# Nanobody mutations against a UPF0250 protein

A single tyrosine sits in an acidic loop, next to a helix, at the site studied here on UPF0250 protein SAMN02745752_02316 from Gammaproteobacteria. All structures and effects described are computational predictions, assessed at the binding interface rather than measured.

Target sequence: MQKPEANKQADQQNQSAATATSCAAENPPRIEFPCEYPIKVMGAAAPDFKACILDVLVQAETEYLHETVTVVDSKNGRFQSVRITIQAQSADHLSQLHEALRATGRVQMVL

Starting nanobody (VHH): DVQLQASGGGSVQAGGSLRLSCVASQNIFSGSLMGWYRQVPGSQRERVALIHDDEIIYAGSVEGRFTISRDNAKNSIYLQMNNLKPEDSAVYYCRAATGRSYWGQGTQVTVSS

Here is the predicted structure of the unmutated complex.
């Protein structure tokens, strides 16, 4: 899935402006960058966990879609999951972001 | 283009207080990680206080003495600085970011012993 440019039909999934491209695999699995890329970051619950994750994104110059940010607590309240859709620029960008998230010492899993 | 204007710096003796203000020219608060940074000549800018929604992070060196707040109706954030120490002397910058960062011009804080 790739098409770089939407423009032939007025489909809500096919944007007519030269804006973002969804990160759908095509030909076998490759991701076309830049793209909107959802991530899920899990760690111990804390009053500042979401802000900590966003600080990492900002330090890594990673734009995110603010309306996509959600926080879900685990059933027993010990862990939080932060879901965010980011503007991923390359595979190296994602790799560096994963390293930065883990380097906080507060992140147990990034999906 | 978004502009941030920081103000409220000045000179004060140790133990004193100052209140910094930062106003944005556009409504960029919703979804932004906003905050204050400071820089001493020859060093990198360091984080002082950040705010996103109701979540706040302080640098350990200022926790308990500084308070960040915001007023969405005025497109502003503030930094109340109490019990100032000479080590707090720096140029203070405000920032608003969702990845792309907008920085204020900076305001000088000088704390004399």
């Amino acid at each position: 899935m790739q098409k770089p440019e939407a423009n032939k039909q007025a489909d809500q999934q096919n944007q007519s402006a030269a804006t973002a491209t969804s990160c759908a695999a095509e030909n076998p699995p490759r991701i076309e960058f830049p793209c909107e890329y959802p991530i899920k970051v899990m760690g111990a619950a804390a009053p500042d966990f979401k802000a900590c994750i966003l600080d990492v994104l900002v330090q890594a110059e990673t734009e995110y879609l603010h309306e996509t940010v959600t926080v879900v607590d685990s059933k027993n309240g010990r862990f939080q999951s932060v879901r965010i859709t980011i503007q991923a620029q390359s595979a190296d960008h994602l790799s560096q972001l994963h390293e930065a998230l883990r380097a906080t010492g507060r992140v147990q899993m990034v999906l | 283009d978004v502009q941030l204007q920081a103000s409220g710096g000045g000179s004060v003796q140790a133990g004193g207080s100052l209140r910094l203000s930062c106003v944005a020219s556009q409504n960029i608060f919703s979804g932004s990680l906003m905050g204050w940074y400071r820089q001493v000549p020859g060093s990198q800018r360091e984080r002082v206080a950040l705010i996103h929604d109701d979540e706040i992070i302080y640098a350990g060196s200022v926790e308990g003495r500084f308070t960040i707040s915001r007023d969405n109706a005025k497109n502003s954030i503030y930094l109340q600085m109490n019990n100032l120490k000479p080590e707090d002397s720096a140029v203070y910058y405000c920032r608003a970011a969702t990845g792309r960062s907008y920085w204020g011009q900076g305001t000088q804080v000088t704390v004399s012993s």

Initially, the binder's CDR2 lies around target Lys50 and Ala51, and its framework Arg47 pairs with target Asp55. Its CDR1 and CDR3 reach target Val58 in the helix and Tyr64 in the loop. Each design mutates the incumbent, the best binder so far, and is compared with it.

## Ser30→Pro

Ser30→Pro in CDR1 is computed to be favorable and gives a new incumbent. Both residues only graze target His66, so contacts do not explain the gain. Proline may help by stiffening the loop.

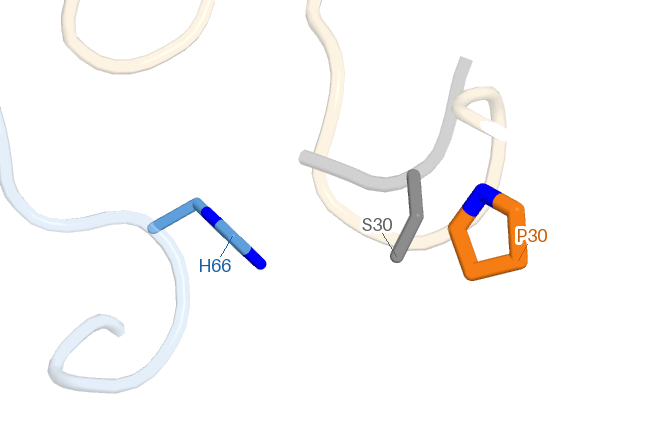
Ser30→Pro near target His66, with the old side chain gray, the new one orange and the target blue. These views use one predicted model apiece and draw its polar contacts as dashes; some don't hold up in repeat predictions, and the text doesn't count them.

## Thr98→Leu

With Thr98→Leu in CDR3, predicted binding is reduced, and the incumbent stays. Threonine skims target Glu63, Tyr64 and His66, whereas leucine rests against His66. Binder Tyr37 also gains a hydrogen bond to target Asp55, and binder Arg100 meets target Glu63. These added contacts leave the loss unexplained.

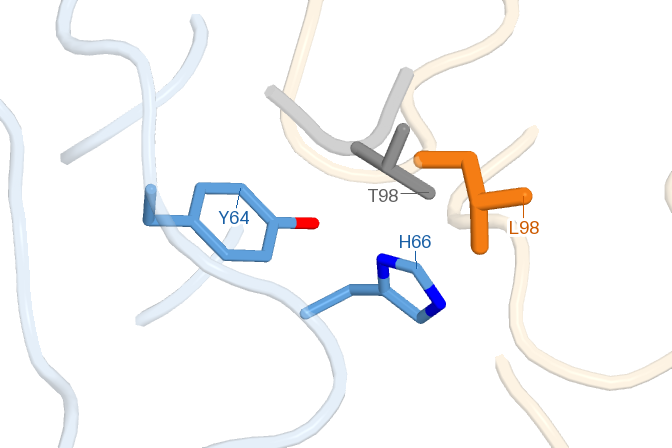
Thr98→Leu beside target Tyr64 and His66.

## Gly31→Asp, His52→Gln and Gly99→Lys

Combining Gly31→Asp, His52→Gln and Gly99→Lys, one in each CDR, is predicted to be severely damaging, and the design is dropped. In the incumbent, both glycines brush target Tyr64, while binder His52 hydrogen-bonds to target Lys50 and leans on Leu54. The variant cannot be placed reliably, and no single mutation can be blamed.

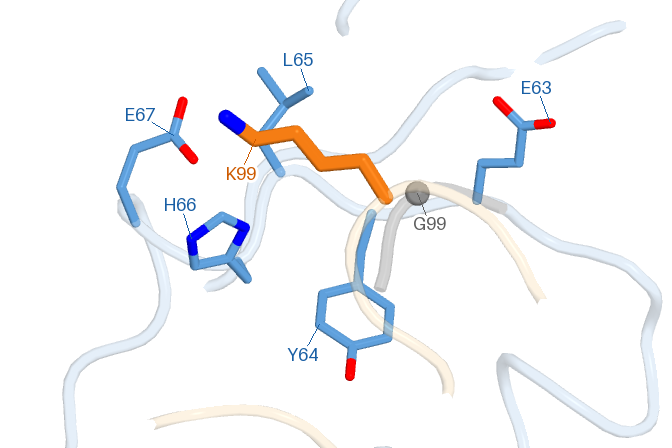
Gly99→Lys laid onto the earlier pose, with target Glu63 through Glu67.

## Glu55→Val and Arg100→Lys

Predicted binding is improved by Glu55→Val with Arg100→Lys, and both carry forward. In CDR2, glutamate hydrogen-bonds to the target backbone from Phe49 to Ala51. Valine gives up those bonds and sits against target Asp48 and Ala51, perhaps relieving repulsion between two acids.

In CDR3, lysine engages target Glu63 more closely than arginine does. Binder Arg95 gains a salt bridge to target Glu61, although binder His52 loses its hydrogen bond to target Lys50. Either mutation could account for the improvement.

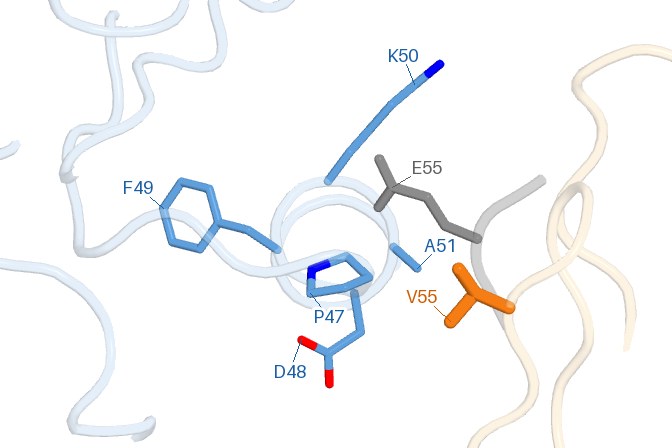
Glu55→Val against target Pro47 through Ala51.

## Leu33→Phe, Ala97→Pro and Gly99→Arg

Together, Leu33→Phe, Ala97→Pro and Gly99→Arg are computed to be highly unfavorable, so none is kept. The incumbent's CDR1 Leu33 touches target Leu54 and Asp55. In its CDR3, Ala97 meets target Val58, and Gly99 shares a backbone hydrogen bond with target Tyr64. Added bulk or a constrained backbone could disrupt this fit, but the variant has no dependable pose to inspect.

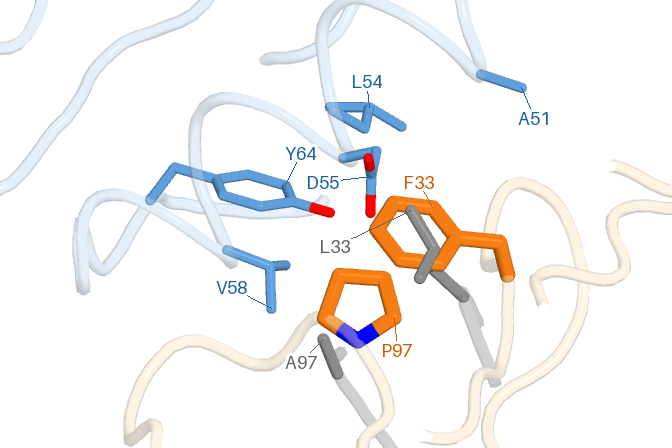
Leu33→Phe and Ala97→Pro with target Ala51, Leu54, Asp55, Val58 and Tyr64.

## Met34→Val, Arg95→Leu and Thr98→Leu

The design with Met34→Val, Arg95→Leu and Thr98→Leu is predicted to be advantageous and becomes the incumbent. CDR1 position 34 makes no lasting target contact in either form. In CDR3, Leu95 forfeits arginine's salt bridge to target Glu61 and hydrogen bond to the Val58 backbone, but remains against Val58 as a nonpolar partner.

Binder Leu98 again contacts target His66, and binder Tyr37 again bonds to target Asp55. Since Thr98→Leu alone is computed to be unfavorable, its companions may either outweigh that cost or change its effect.

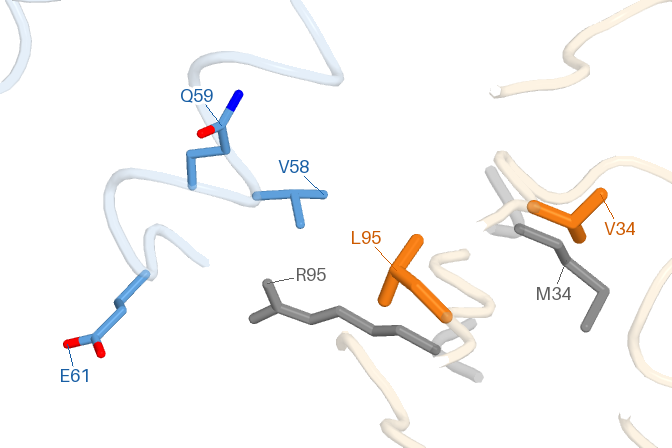
Arg95→Leu and Met34→Val with target Val58, Gln59 and Glu61.

## Leu33→Trp, Gly99→Gln and Ser101→Trp

Leu33→Trp, Gly99→Gln and Ser101→Trp leave predicted binding greatly reduced, and the incumbent holds. Beforehand, binder Leu33 contacts target Leu54, Gly99 bonds to target Tyr64, and CDR3 Ser101 just reaches target Val58. No trustworthy complex emerges afterward, possibly because the larger side chains crowd the interface.

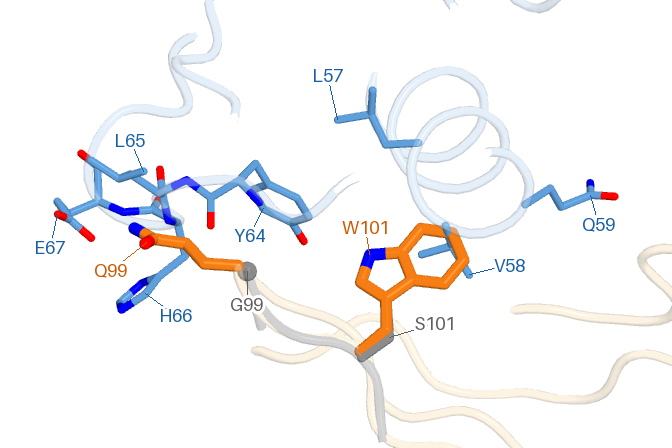
Ser101→Trp and Gly99→Gln laid onto the earlier pose, with target Leu57 through Gln59 and Tyr64 through Glu67.

## Asp53→Glu

Asp53→Glu in CDR2 is predicted to be tolerated, without displacing the incumbent. Both acids form a salt bridge with target Lys50, whose flexible side chain probably accommodates the extra length.

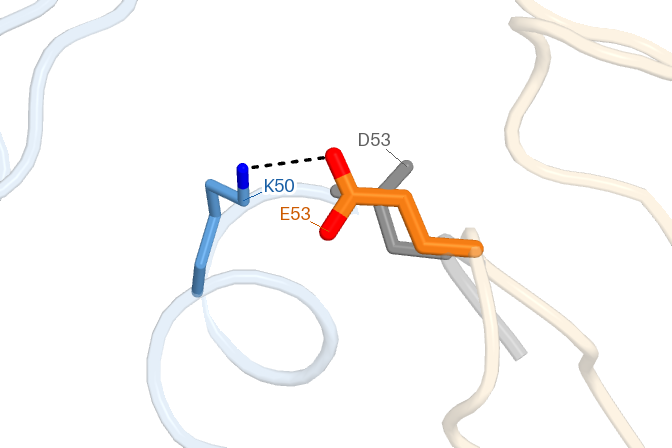
Asp53→Glu beside target Lys50.

## Phe29→Leu, Asp53→Glu and Ser101→Leu

With Phe29→Leu, Asp53→Glu and Ser101→Leu, predicted binding is improved, and all three are retained. CDR1 position 29 has no persistent target contact, and binder Glu53 preserves the bridge to target Lys50.

Where serine hardly reaches the target, Leu101 lies against target Val58, Glu61 and Glu63, and its backbone hydrogen-bonds to Glu63. Framework Arg45 also gains a salt bridge to target Glu61. Leucine filling space between the target's helix and loop is a plausible cause, though this design does not isolate it.

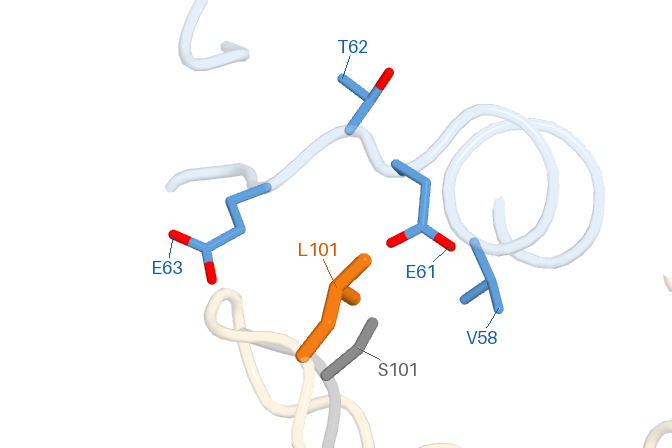
Ser101→Leu with target Val58, Glu61, Thr62 and Glu63.

## Gly99→Tyr

On its own, Gly99→Tyr is computed to be unfavorable and is set aside. Tyrosine reaches target His66, and binder Ala97 gains contact with target Tyr64, but glycine's backbone hydrogen bond to Tyr64 disappears. The new packing apparently cannot replace that close main-chain approach.

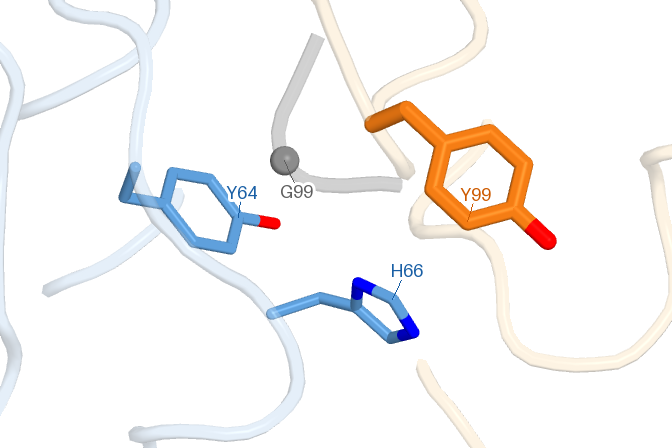
Gly99→Tyr near target Tyr64 and His66.

## Val55→Ala

After Val55→Ala, predicted binding is essentially unchanged, so valine stays. Alanine keeps contact with target Asp48 but loses Ala51. New contacts from binder His52 to target Lys50 and binder Ile57 to target Cys52 may compensate.

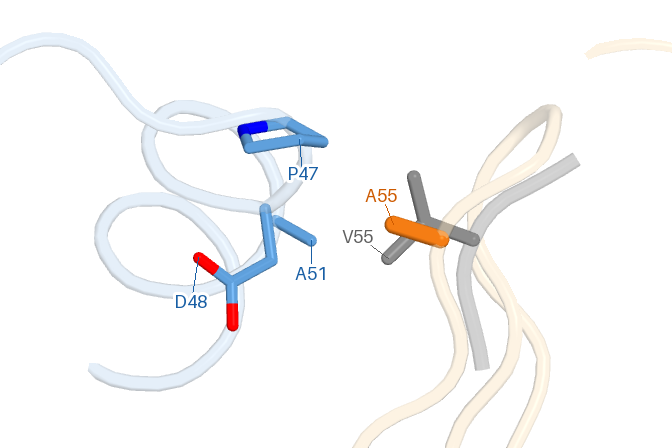
Val55→Ala beside target Pro47, Asp48 and Ala51.

## Gly99→Val and Lys100→Asn

The pair Gly99→Val and Lys100→Asn is predicted to be very damaging and is discarded. Valine loses the backbone bond to target Tyr64, while asparagine still touches target Glu63 but lacks a complementary charge. The bridge from binder Arg45 to target Glu61 and the bond from binder Leu101 to target Glu63 also vanish, suggesting a looser hold along the whole loop.

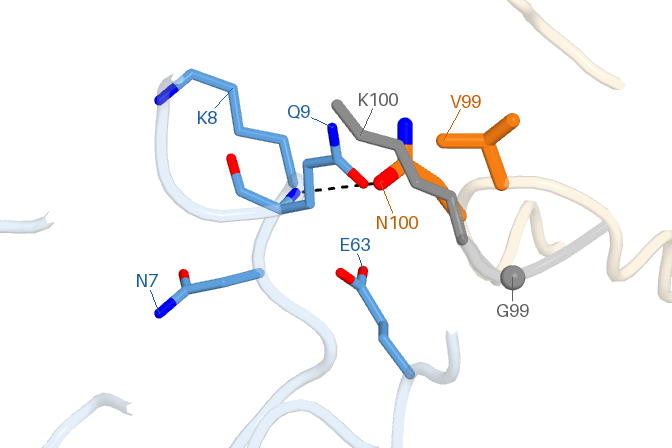
Gly99→Val and Lys100→Asn, with the old binder laid onto the new pose and target Asn7, Lys8, Gln9 and Glu63 drawn.

## Leu101→Ile

Leu101→Ile is predicted to be tolerated, and the incumbent remains. Isoleucine preserves leucine's contacts and adds target Thr62, although binder Arg45 loses its salt bridge. Either aliphatic shape seems to suit this space.

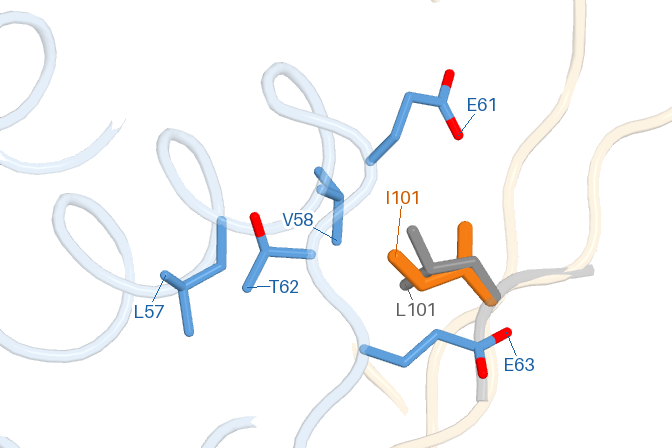
Leu101→Ile with target Leu57, Val58 and Glu61 through Glu63.

## Val55→Ile and Leu98→Met

Val55→Ile with Leu98→Met leaves predicted binding roughly unchanged, and neither is adopted. Isoleucine adds target Pro47 to valine's contacts, while methionine takes leucine's place against target His66. Both positions appear to accept a similar nonpolar side chain.

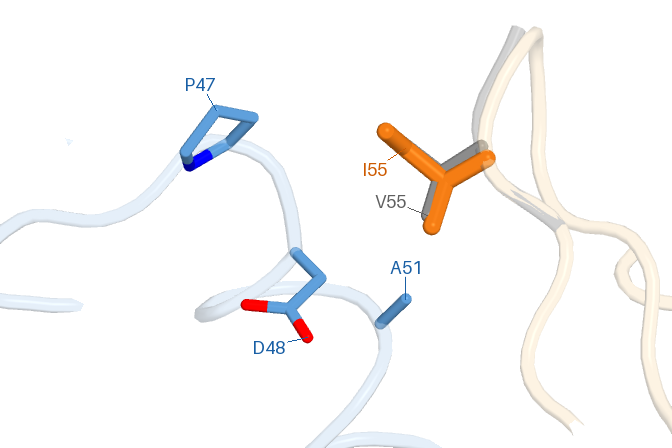
Val55→Ile beside target Pro47, Asp48 and Ala51.

## Pro30→Arg and Leu101→Ser

With Pro30→Arg and Leu101→Ser, predicted binding is reduced, so the incumbent stands. Neither residue at binder position 30 contacts the target consistently. Serine loses leucine's packing and its backbone bond to target Glu63, retaining only a glancing contact with Val58. This supports a role for nonpolar bulk at 101, though removing proline may also contribute.

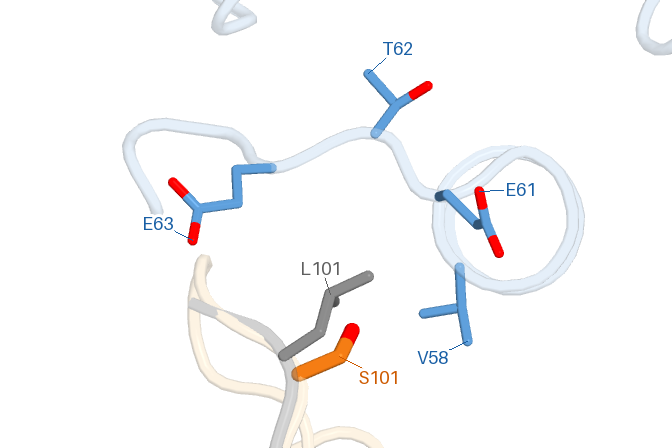
Leu101→Ser with target Val58, Glu61, Thr62 and Glu63.

## Leu50→Lys, Val55→Leu and Leu95→Lys

Leu50→Lys, Val55→Leu and Leu95→Lys are computed to be strongly unfavorable and are not kept. The incumbent's CDR2 Leu50 rests on target Asp55, its Val55 on target Asp48 and Ala51, and its Leu95 on target Val58. Burying two lysine charges may be costly, but the variant's placement is too uncertain to confirm this.

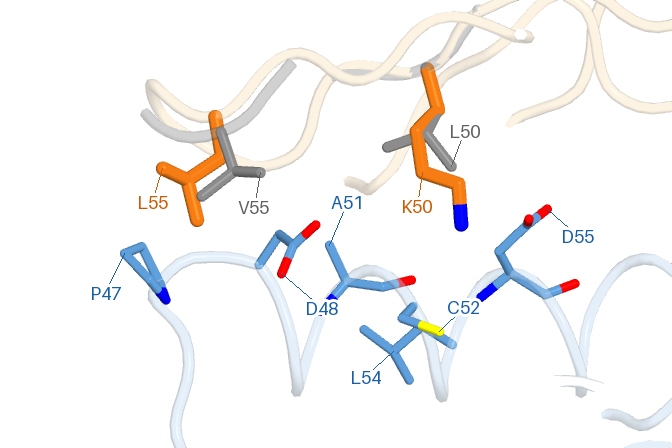
Val55→Leu and Leu50→Lys laid onto the earlier pose, with target Pro47, Asp48, Ala51, Cys52, Leu54 and Asp55.

## The resulting design and what the target favors

The best design carries Phe29→Leu, Ser30→Pro, Met34→Val, Asp53→Glu, Glu55→Val, Arg95→Leu, Thr98→Leu, Arg100→Lys and Ser101→Leu. Its predicted binding is greatly improved over the start, and its interface is modelled with confidence.

Final sequence: DVQLQASGGGSVQAGGSLRLSCVASQNILPGSLVGWYRQVPGSQRERVALIHEDVIIYAGSVEGRFTISRDNAKNSIYLQMNNLKPEDSAVYYCLAALGKLYWGQGTQVTVSS

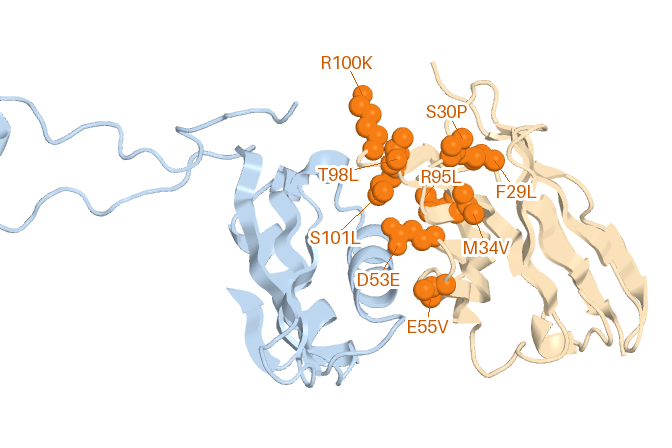
The final complex, with the target pale blue, the binder pale orange and side chains that differ from the start as orange spheres.

The predictions favor a binder that covers target Val58 with Leu95, leucine or isoleucine at 101, and framework Tyr37 and Trp103. They also favor a CDR3 that follows the acidic loop closely, with Gly99 bonded to the backbone of target Tyr64 and Lys100 beside target Glu63.

In CDR2, either acid at 53 pairs with target Lys50, and alanine, valine or isoleucine at 55 fits beside target Asp48. Framework Arg45 and Arg47 complement target Glu61 and Asp55.

The clearest change to avoid is replacing binder Gly99, since every design that does so has reduced predicted binding. Aromatic residues at binder position 33 and lysines at 50 and 95 also look risky, although they appear only alongside other mutations.